Q: The target is the Vibrio nitrogen fixation protein NifZ: MSESIRFEIGDEVRVVRNIRNDGTVFGKEKGDLLIDAGAVGVVRSIGYFLQDQVIYQVYFPTLDRQIGVRNKEVIDASLPWQPNPFYRTEQVVLTKHLAHQGEVFAHKGQQAEVIEFDRDLTTGKVKVQVLVDKLWVWLDLSAIRKDEAAKAYQPGMQ

The starting minibinder is: QSELEKFFRADPILEEYVRILRRYKKKKPDLDIEEMLEYFTPEELKIYKEHRKKFKKRPEIELLDQ

The predicted pose of the binder on its target:
């Protein structure tokens, strides 16, 4: 059974996860990061893998290259997309006090560890699961920020 | 609070998933979840799948400035 084609040549699409080299991109090693999630490209051609899986060849200006992506790896570029600058296991700082039914259980300025993310592809908004004081909670991304102490300690980083 | 702990206290699955993440982070800091899944053992995959089943348990959290 063949997947349905969702995009046409000339459409702008956004990748929803990191795309890494499967060994076919010249000048890069296998496994190298090719394009970050959230990048936008233009569909140049449409083909099939194993006669039933749609593959789009998408041109990304940032690479000046065409990269093959799967149907599930892209969305319409016009859909909203909240940037996610955090990574799993990152130590972060709460920007808000956290309460449940009026009981505050964590405080602004307190450290937390990022565990997982969940993006709603229709609104583009990201929820983040964090560990704080042995509690696992889901928060808006606006409730956390980078830990400036860790960033300031690494000379030469931007 | 019993209610707070009921919804938010880590259980053994979540604790094991955190240990898995931390182990893989030491190997490659920029490793994304899709790449990690290719390296997971059958036991690690089971933990990941059990963890994902819990994404639906999201009691409301109030965000307060003060």
């Amino acid at each position: 059974m063949s997947e349905s084609i969702r995009f046409e040549i000339g459409d702008e699409v956004r990748v929803v996860r990191n795309i890494r080299n499967d060994g076919t991109v010249f000048g890069k090693e296998k496994g190298d990061l090719l394009i970050d999630a959230g990048a936008v490209g233009v569909v140049r051609s449409i083909g099939y893998f194993l006669q039933d899986q749609v593959i789009y060849q998408v041109y990304f200006p940032t690479l000046d290259r065409q990269i093959g992506v799967r149907n599930k790896e892209v969305i319409d570029a016009s859909l909203p997309w909240q940037p996610n600058p955090f990574y799993r296991t990152e130590q972060v700082v709460l920007t808000k006090h956290l309460a449940h039914q009026g009981e505050v259980f964590a405080h602004k300025g307190q450290q937390a560890e990022v565990i997982e993310f969940d993006r709603d592809l229709t609104t583009g908004k990201v929820k983040v699961q964090v560990l704080v004081d042995k509690l696992w909670v889901w928060l808006d991304l606006s409730a956390i920020r980078k830990d400036e102490a860790a960033k300031a300690y690494q000379p030469g980083m931007q | 609070q019993s209610e707070l702990e009921k919804f938010f206290r880590a259980d053994p699955i979540l604790e094991e998933y955190v240990r898995i993440l931390r182990r893989y982070k030491k190997k490659k800091p920029d490793l994304d979840i899709e790449e990690m899944l290719e390296y997971f053992t059958p036991e690690e995959l089971k933990i990941y799948k059990e963890h994902r089943k819990k994404f639906k348990k999201r009691p409301e959290i109030e965000l307060l400035d003060q």

A: All structures and outcomes here are computed predictions, untested by experiment.

Q: What does R9K+R58E do to the binder?

A: R9 grazes target K134 and L135, while R58 meets W138 and forms a salt bridge with D118. Predicted affinity holds steady, so the parent stays. E58 still meets W138, and binder R52 takes over the bridge, which may compensate.

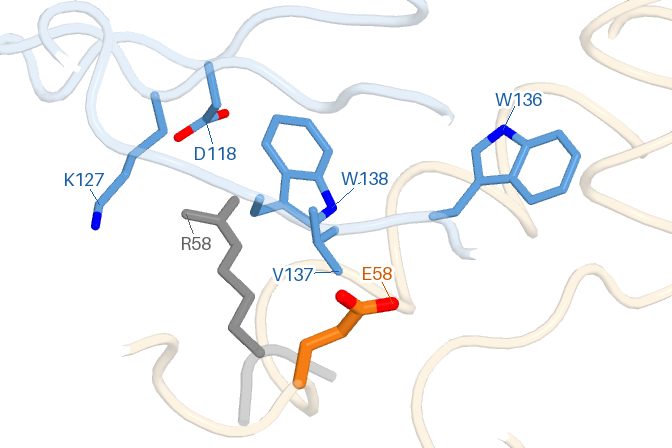
R58E near target D118 and W138, with the old side chain gray, the new one orange and target residues blue. Throughout, dashed lines are the polar contacts of just the one model drawn; a bond that most other predictions lack is treated as absent in the text.

Q: And E3L+L14Y+H51L+K57W?

A: L14 rests on target W136 and H51 hydrogen-bonds to Q129; the others contribute little contact. This variant is expected to be a weaker binder. Y14 picks up Q129, but L51 disengages and binder Y17 loses its bond to target E116, possibly explaining the cost.

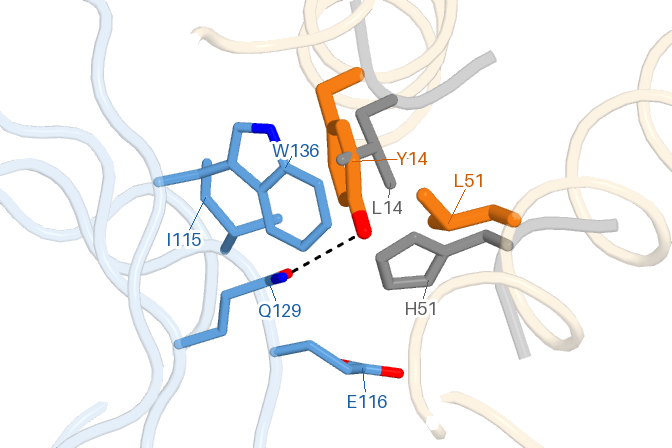
L14Y+H51L near target E116, Q129 and W136.

Q: What about Q1M+L63E?

A: Q1 is free, and L63 lies against target K96 and A143. Predicted affinity barely moves, and neither mutation is kept. E63 bonds to the backbone of target D140, a gain perhaps offset by repulsion between the two acids.

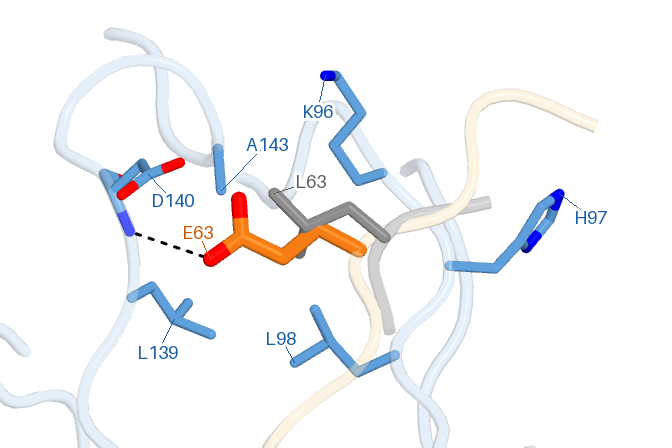
L63E among target K96, D140 and A143.

Q: How does Y17R+K57I+L63H+D65E fare?

A: Y17 contacts target I115 and bonds to E116, L63 and D65 meet K96, and K57 is free. Predicted affinity decreases sharply. H63 and E65 retain K96, but R17 of the binder finds no steady partner, making the lost tyrosine a suspect.

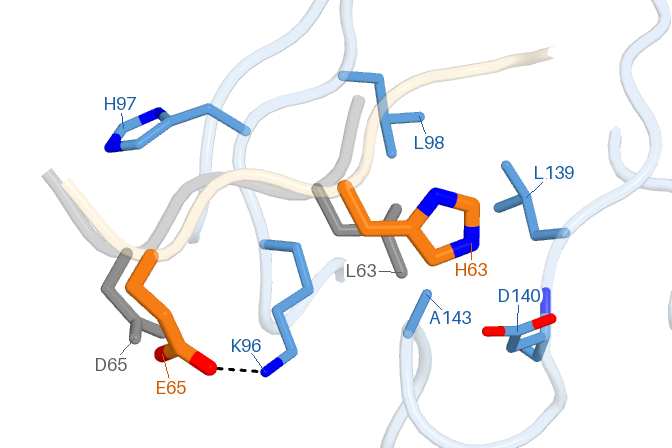
L63H+D65E beside target K96 and D140.

Q: And Q1N+E60D?

A: Only E60 has a steady contact, a backbone hydrogen bond to target H100. Modelled binding is essentially unchanged, and the parent remains. D60 merely brushes H100, suggesting that bond is dispensable.

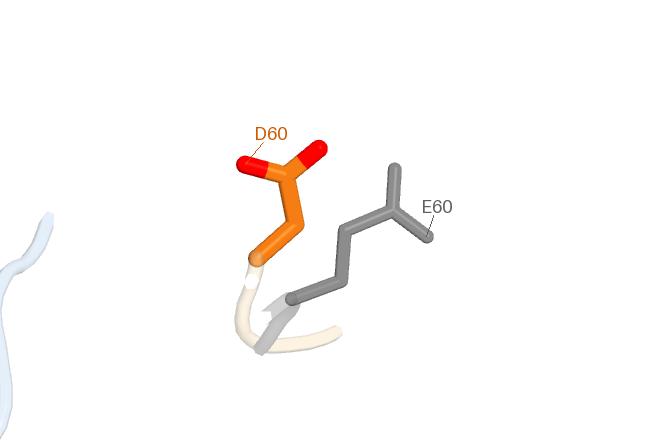
E60D, with no target residue near enough to show.

Q: What happens with F55S+E60L?

A: F55 leans on target E116 and W138, and E60 has that bond to H100. Predicted affinity increases, and this becomes the parent. S55 retains W138, L60 keeps the backbone bond, and binder R52 now bonds to target F117 and D118. The smaller serine may make room for R52, though neither mutation is tested alone.

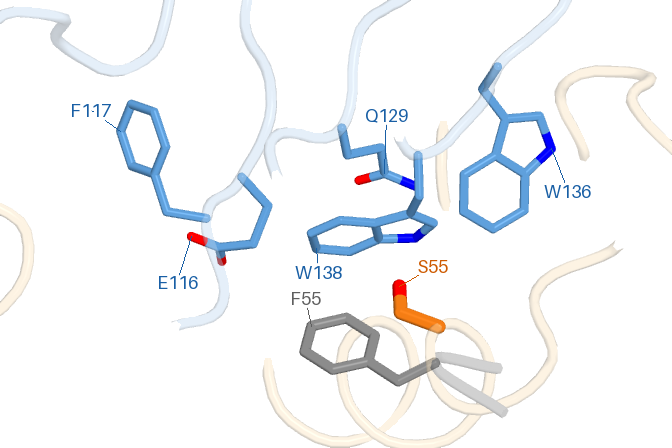
F55S near target E116, F117 and W138.

Q: What does D32Y+L63D give?

A: D32 bonds to target N18 and R20, while L63 contacts K96, D140 and A143. A much weaker binder is expected. Y32 loses those bonds, and binder R58 leaves target D118 and W138. D63 pairs with K96 but sits near acidic D140 without glutamate's backbone bond, so either mutation could contribute.

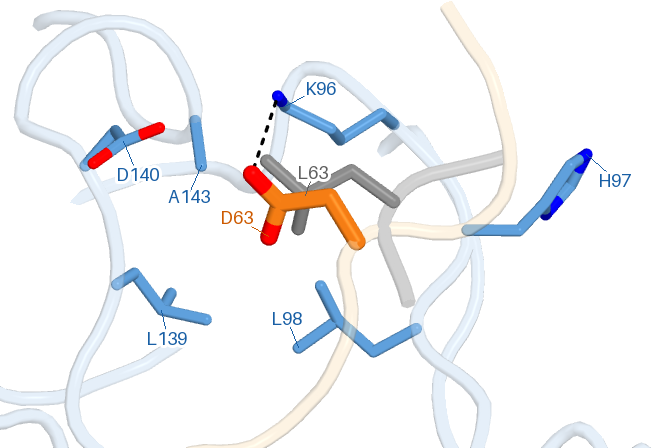
L63D near target K96 and D140.

Q: And F7N+E34T+P59S+L63W?

A: F7 and P59 skim target H100, E34 meets target R17, and L63 occupies the site by A143. Predicted affinity decreases steeply. T34 disengages, W63 trades A143 for L139, and binder I61 loses L139. Tryptophan may crowd this site, but its effect is not isolated.

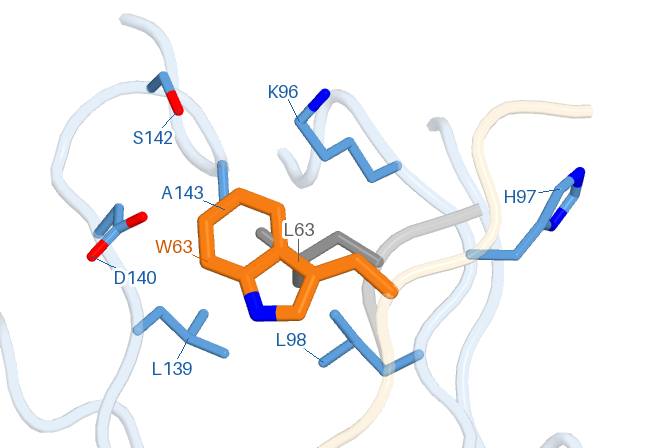
L63W among target K96, L139, D140 and A143.

Q: How about L4T+L14V+R58L+Q66N?

A: L4 touches target H100, E103 and F105, L14 meets W136, R58 engages D118 and W138, and Q66 grazes H97. This variant is expected to be a stronger binder and becomes the parent. T4 hydrogen-bonds to E103, V14 adds target L131, and L58 spans W136 and W138. Binder A10 and D11 also settle against W136. Fuller coverage of this nonpolar patch plausibly helps, though no single mutation can be credited.

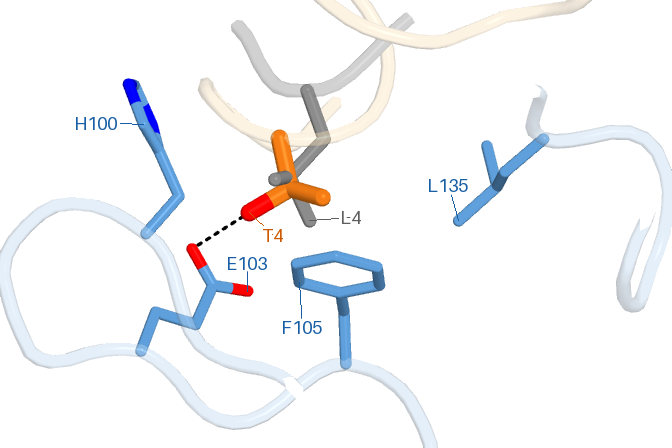
L4T near target H100, E103 and F105.

Q: What follows from D30G+E35D?

A: Both residues engage target R20, D30 through its backbone and E35 through a salt bridge. Predicted affinity decreases. D35 keeps the bridge, but G30 loses the backbone bond, and binder A10 and D11 leave target W136. Glycine may loosen the loop.

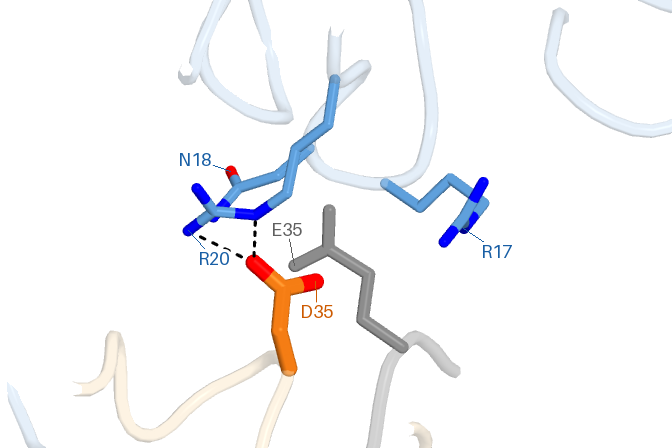
E35D beside target R17, N18 and R20.

Q: And L31Y+R52H?

A: L31 brushes target R20, and R52 pairs with E116 and D118. Expected binding is about the same, so the parent stands. H52 loses both salt bridges, while Y31 lies more fully against R20, perhaps compensating.

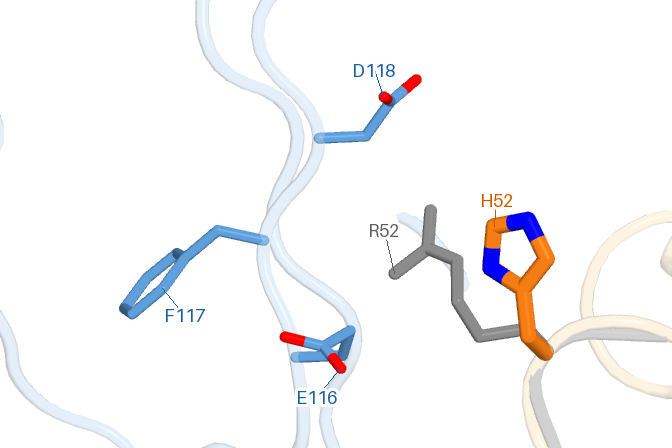
R52H near target E116 and D118.

Q: What does L58N+L60S do?

A: L58 covers target W136 and W138, while L60 hardly reaches H100. There is a large decrease in predicted affinity. N58 retains only W138, and S60 remains marginal. The likeliest explanation is that a small polar side chain covers the two rings poorly.

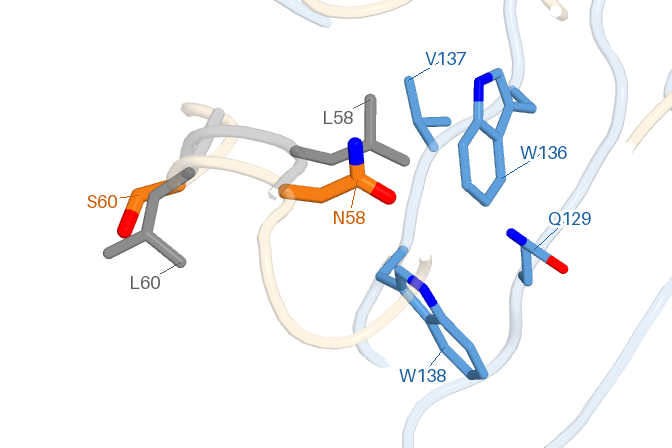
L58N+L60S with target W136 and W138.

Q: How does V18Y+K25Y+I33Y+E62F turn out?

A: V18 skims target E113 and I115, K25 meets Y87, I33 meets R88, and E62 bonds to A99 and G102. The variant is expected to be a far weaker binder. Y18 bonds to E113, but binder R22 loses its salt bridge there. Y25 and Y33 both contact R88, and F62 keeps only the backbone bond to A99. Crowding and the missing G102 bond could both matter.

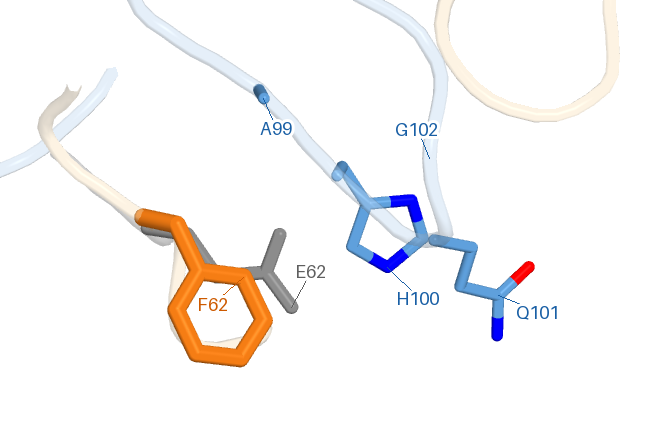
E62F beside target A99 and G102.

Q: And F8M+I13V+L58T+L64F?

A: F8 nestles against target H100, L135 and V137, I13 grazes W136, L58 spans the tryptophans, and L64 meets H97 and A99. Predicted affinity decreases greatly. M8 and F64 keep their backbone bonds, but M8 trades H100 for F105 and T58 loses W136. That loss echoes L58N and may be part of the cause.

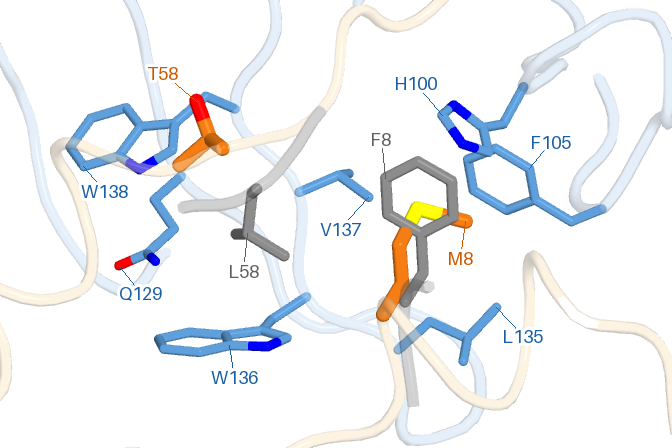
F8M+L58T near target H100, F105, W136 and W138.

Q: What about K25Y+L63E?

A: K25 rests on target Y87, and L63 on K96, D140 and A143. Predicted affinity stays level, and the parent is retained. Y25 shifts to target R88 and T89, while E63 again combines a backbone bond to D140 with nearby like charge, apparently an even trade.

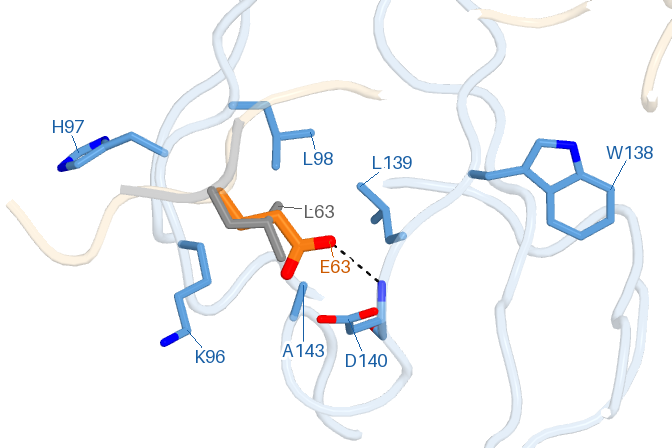
L63E near target K96, L139 and D140.

Q: And L21Y+E38R?

A: L21 contacts target R88 and T89, and E38 pairs with target R17. No real change in affinity is predicted, so neither is carried forward. Y21 keeps both contacts and R38 disengages, suggesting that salt bridge is optional.

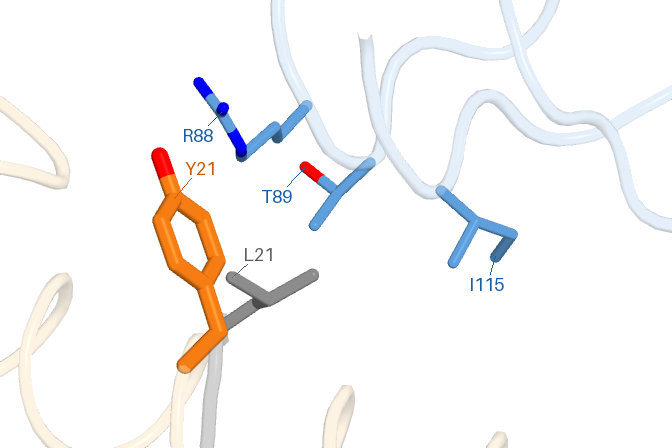
L21Y beside target R88 and T89.

Q: What comes of S2E+T4I+D32N+M36S?

A: T4 hydrogen-bonds to target E103 and D32 to target N18, while S2 and M36 make only glancing contact. A weaker binder is expected. I4 lies against target H100, F105 and L135, but neither it nor N32 keeps the old hydrogen bond, which may account for the decline.

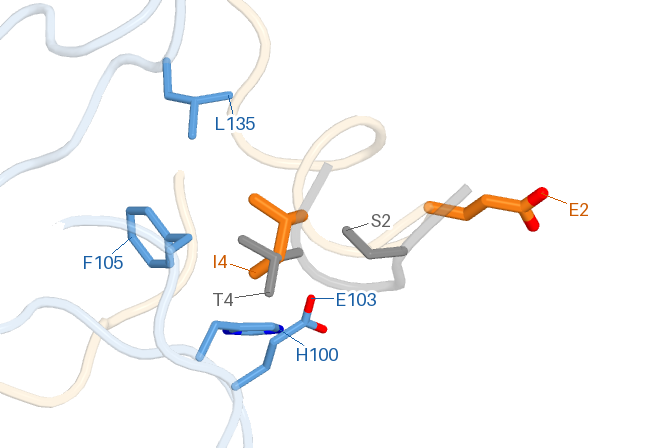
S2E+T4I near target H100, E103 and F105.

Q: And L21R+E62R?

A: L21 sits against target R88 and T89, and E62 bonds to A99 and G102. Predicted affinity decreases by a wide margin. R21 pairs with target E116 but brings positive charge near R88, and R62 loses even the backbone bond to A99. Repulsion and disrupted strand pairing are both plausible causes.

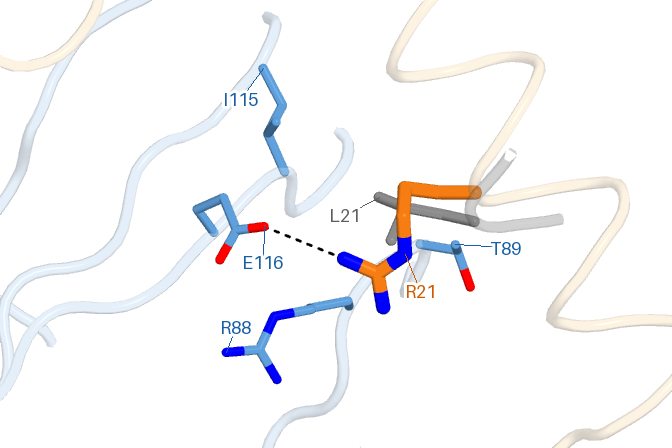
L21R near target R88 and E116.

Q: Which design is best overall?

A: The one combining F55S+E60L with L4T+L14V+R58L+Q66N, expected to be a much stronger binder than the starting design: QSETEKFFRADPIVEEYVRILRRYKKKKPDLDIEEMLEYFTPEELKIYKEHRKKSKKLPLIELLDN

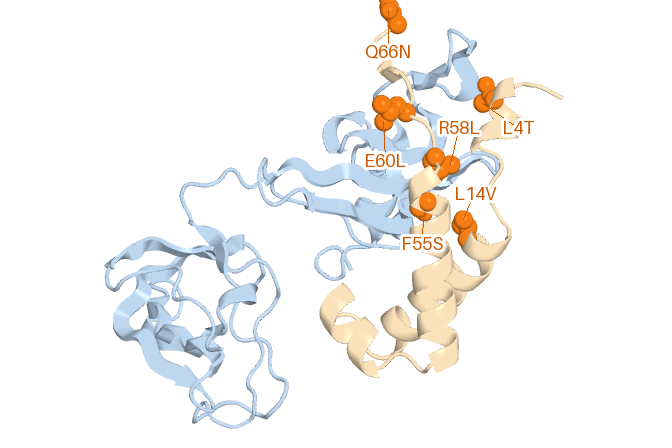
The final complex, with the target pale blue, the binder pale orange and changed side chains as orange spheres.

Q: What does this target want from a binder?

A: The predictions favor nonpolar cover around target W136 and W138, supplied by binder F8, V14 and L58, with a small serine at 55. They also favor a binder strand paired with target H97 and A99, carrying glutamate at 62 and leucine or glutamate at 63. Hydrogen-bonding side chains appear useful at binder T4, Y17, D32 and H51, which reach target E103, E116, N18 and Q129 respectively. The salt bridges from binder E38 and R52 seem less essential.

On the binder, the predictions discourage small polar residues at 58, arginine at 17 or 21, phenylalanine or arginine at 62, and histidine, aspartate or tryptophan at 63. Each appears only alongside other mutations, so these preferences remain inferences.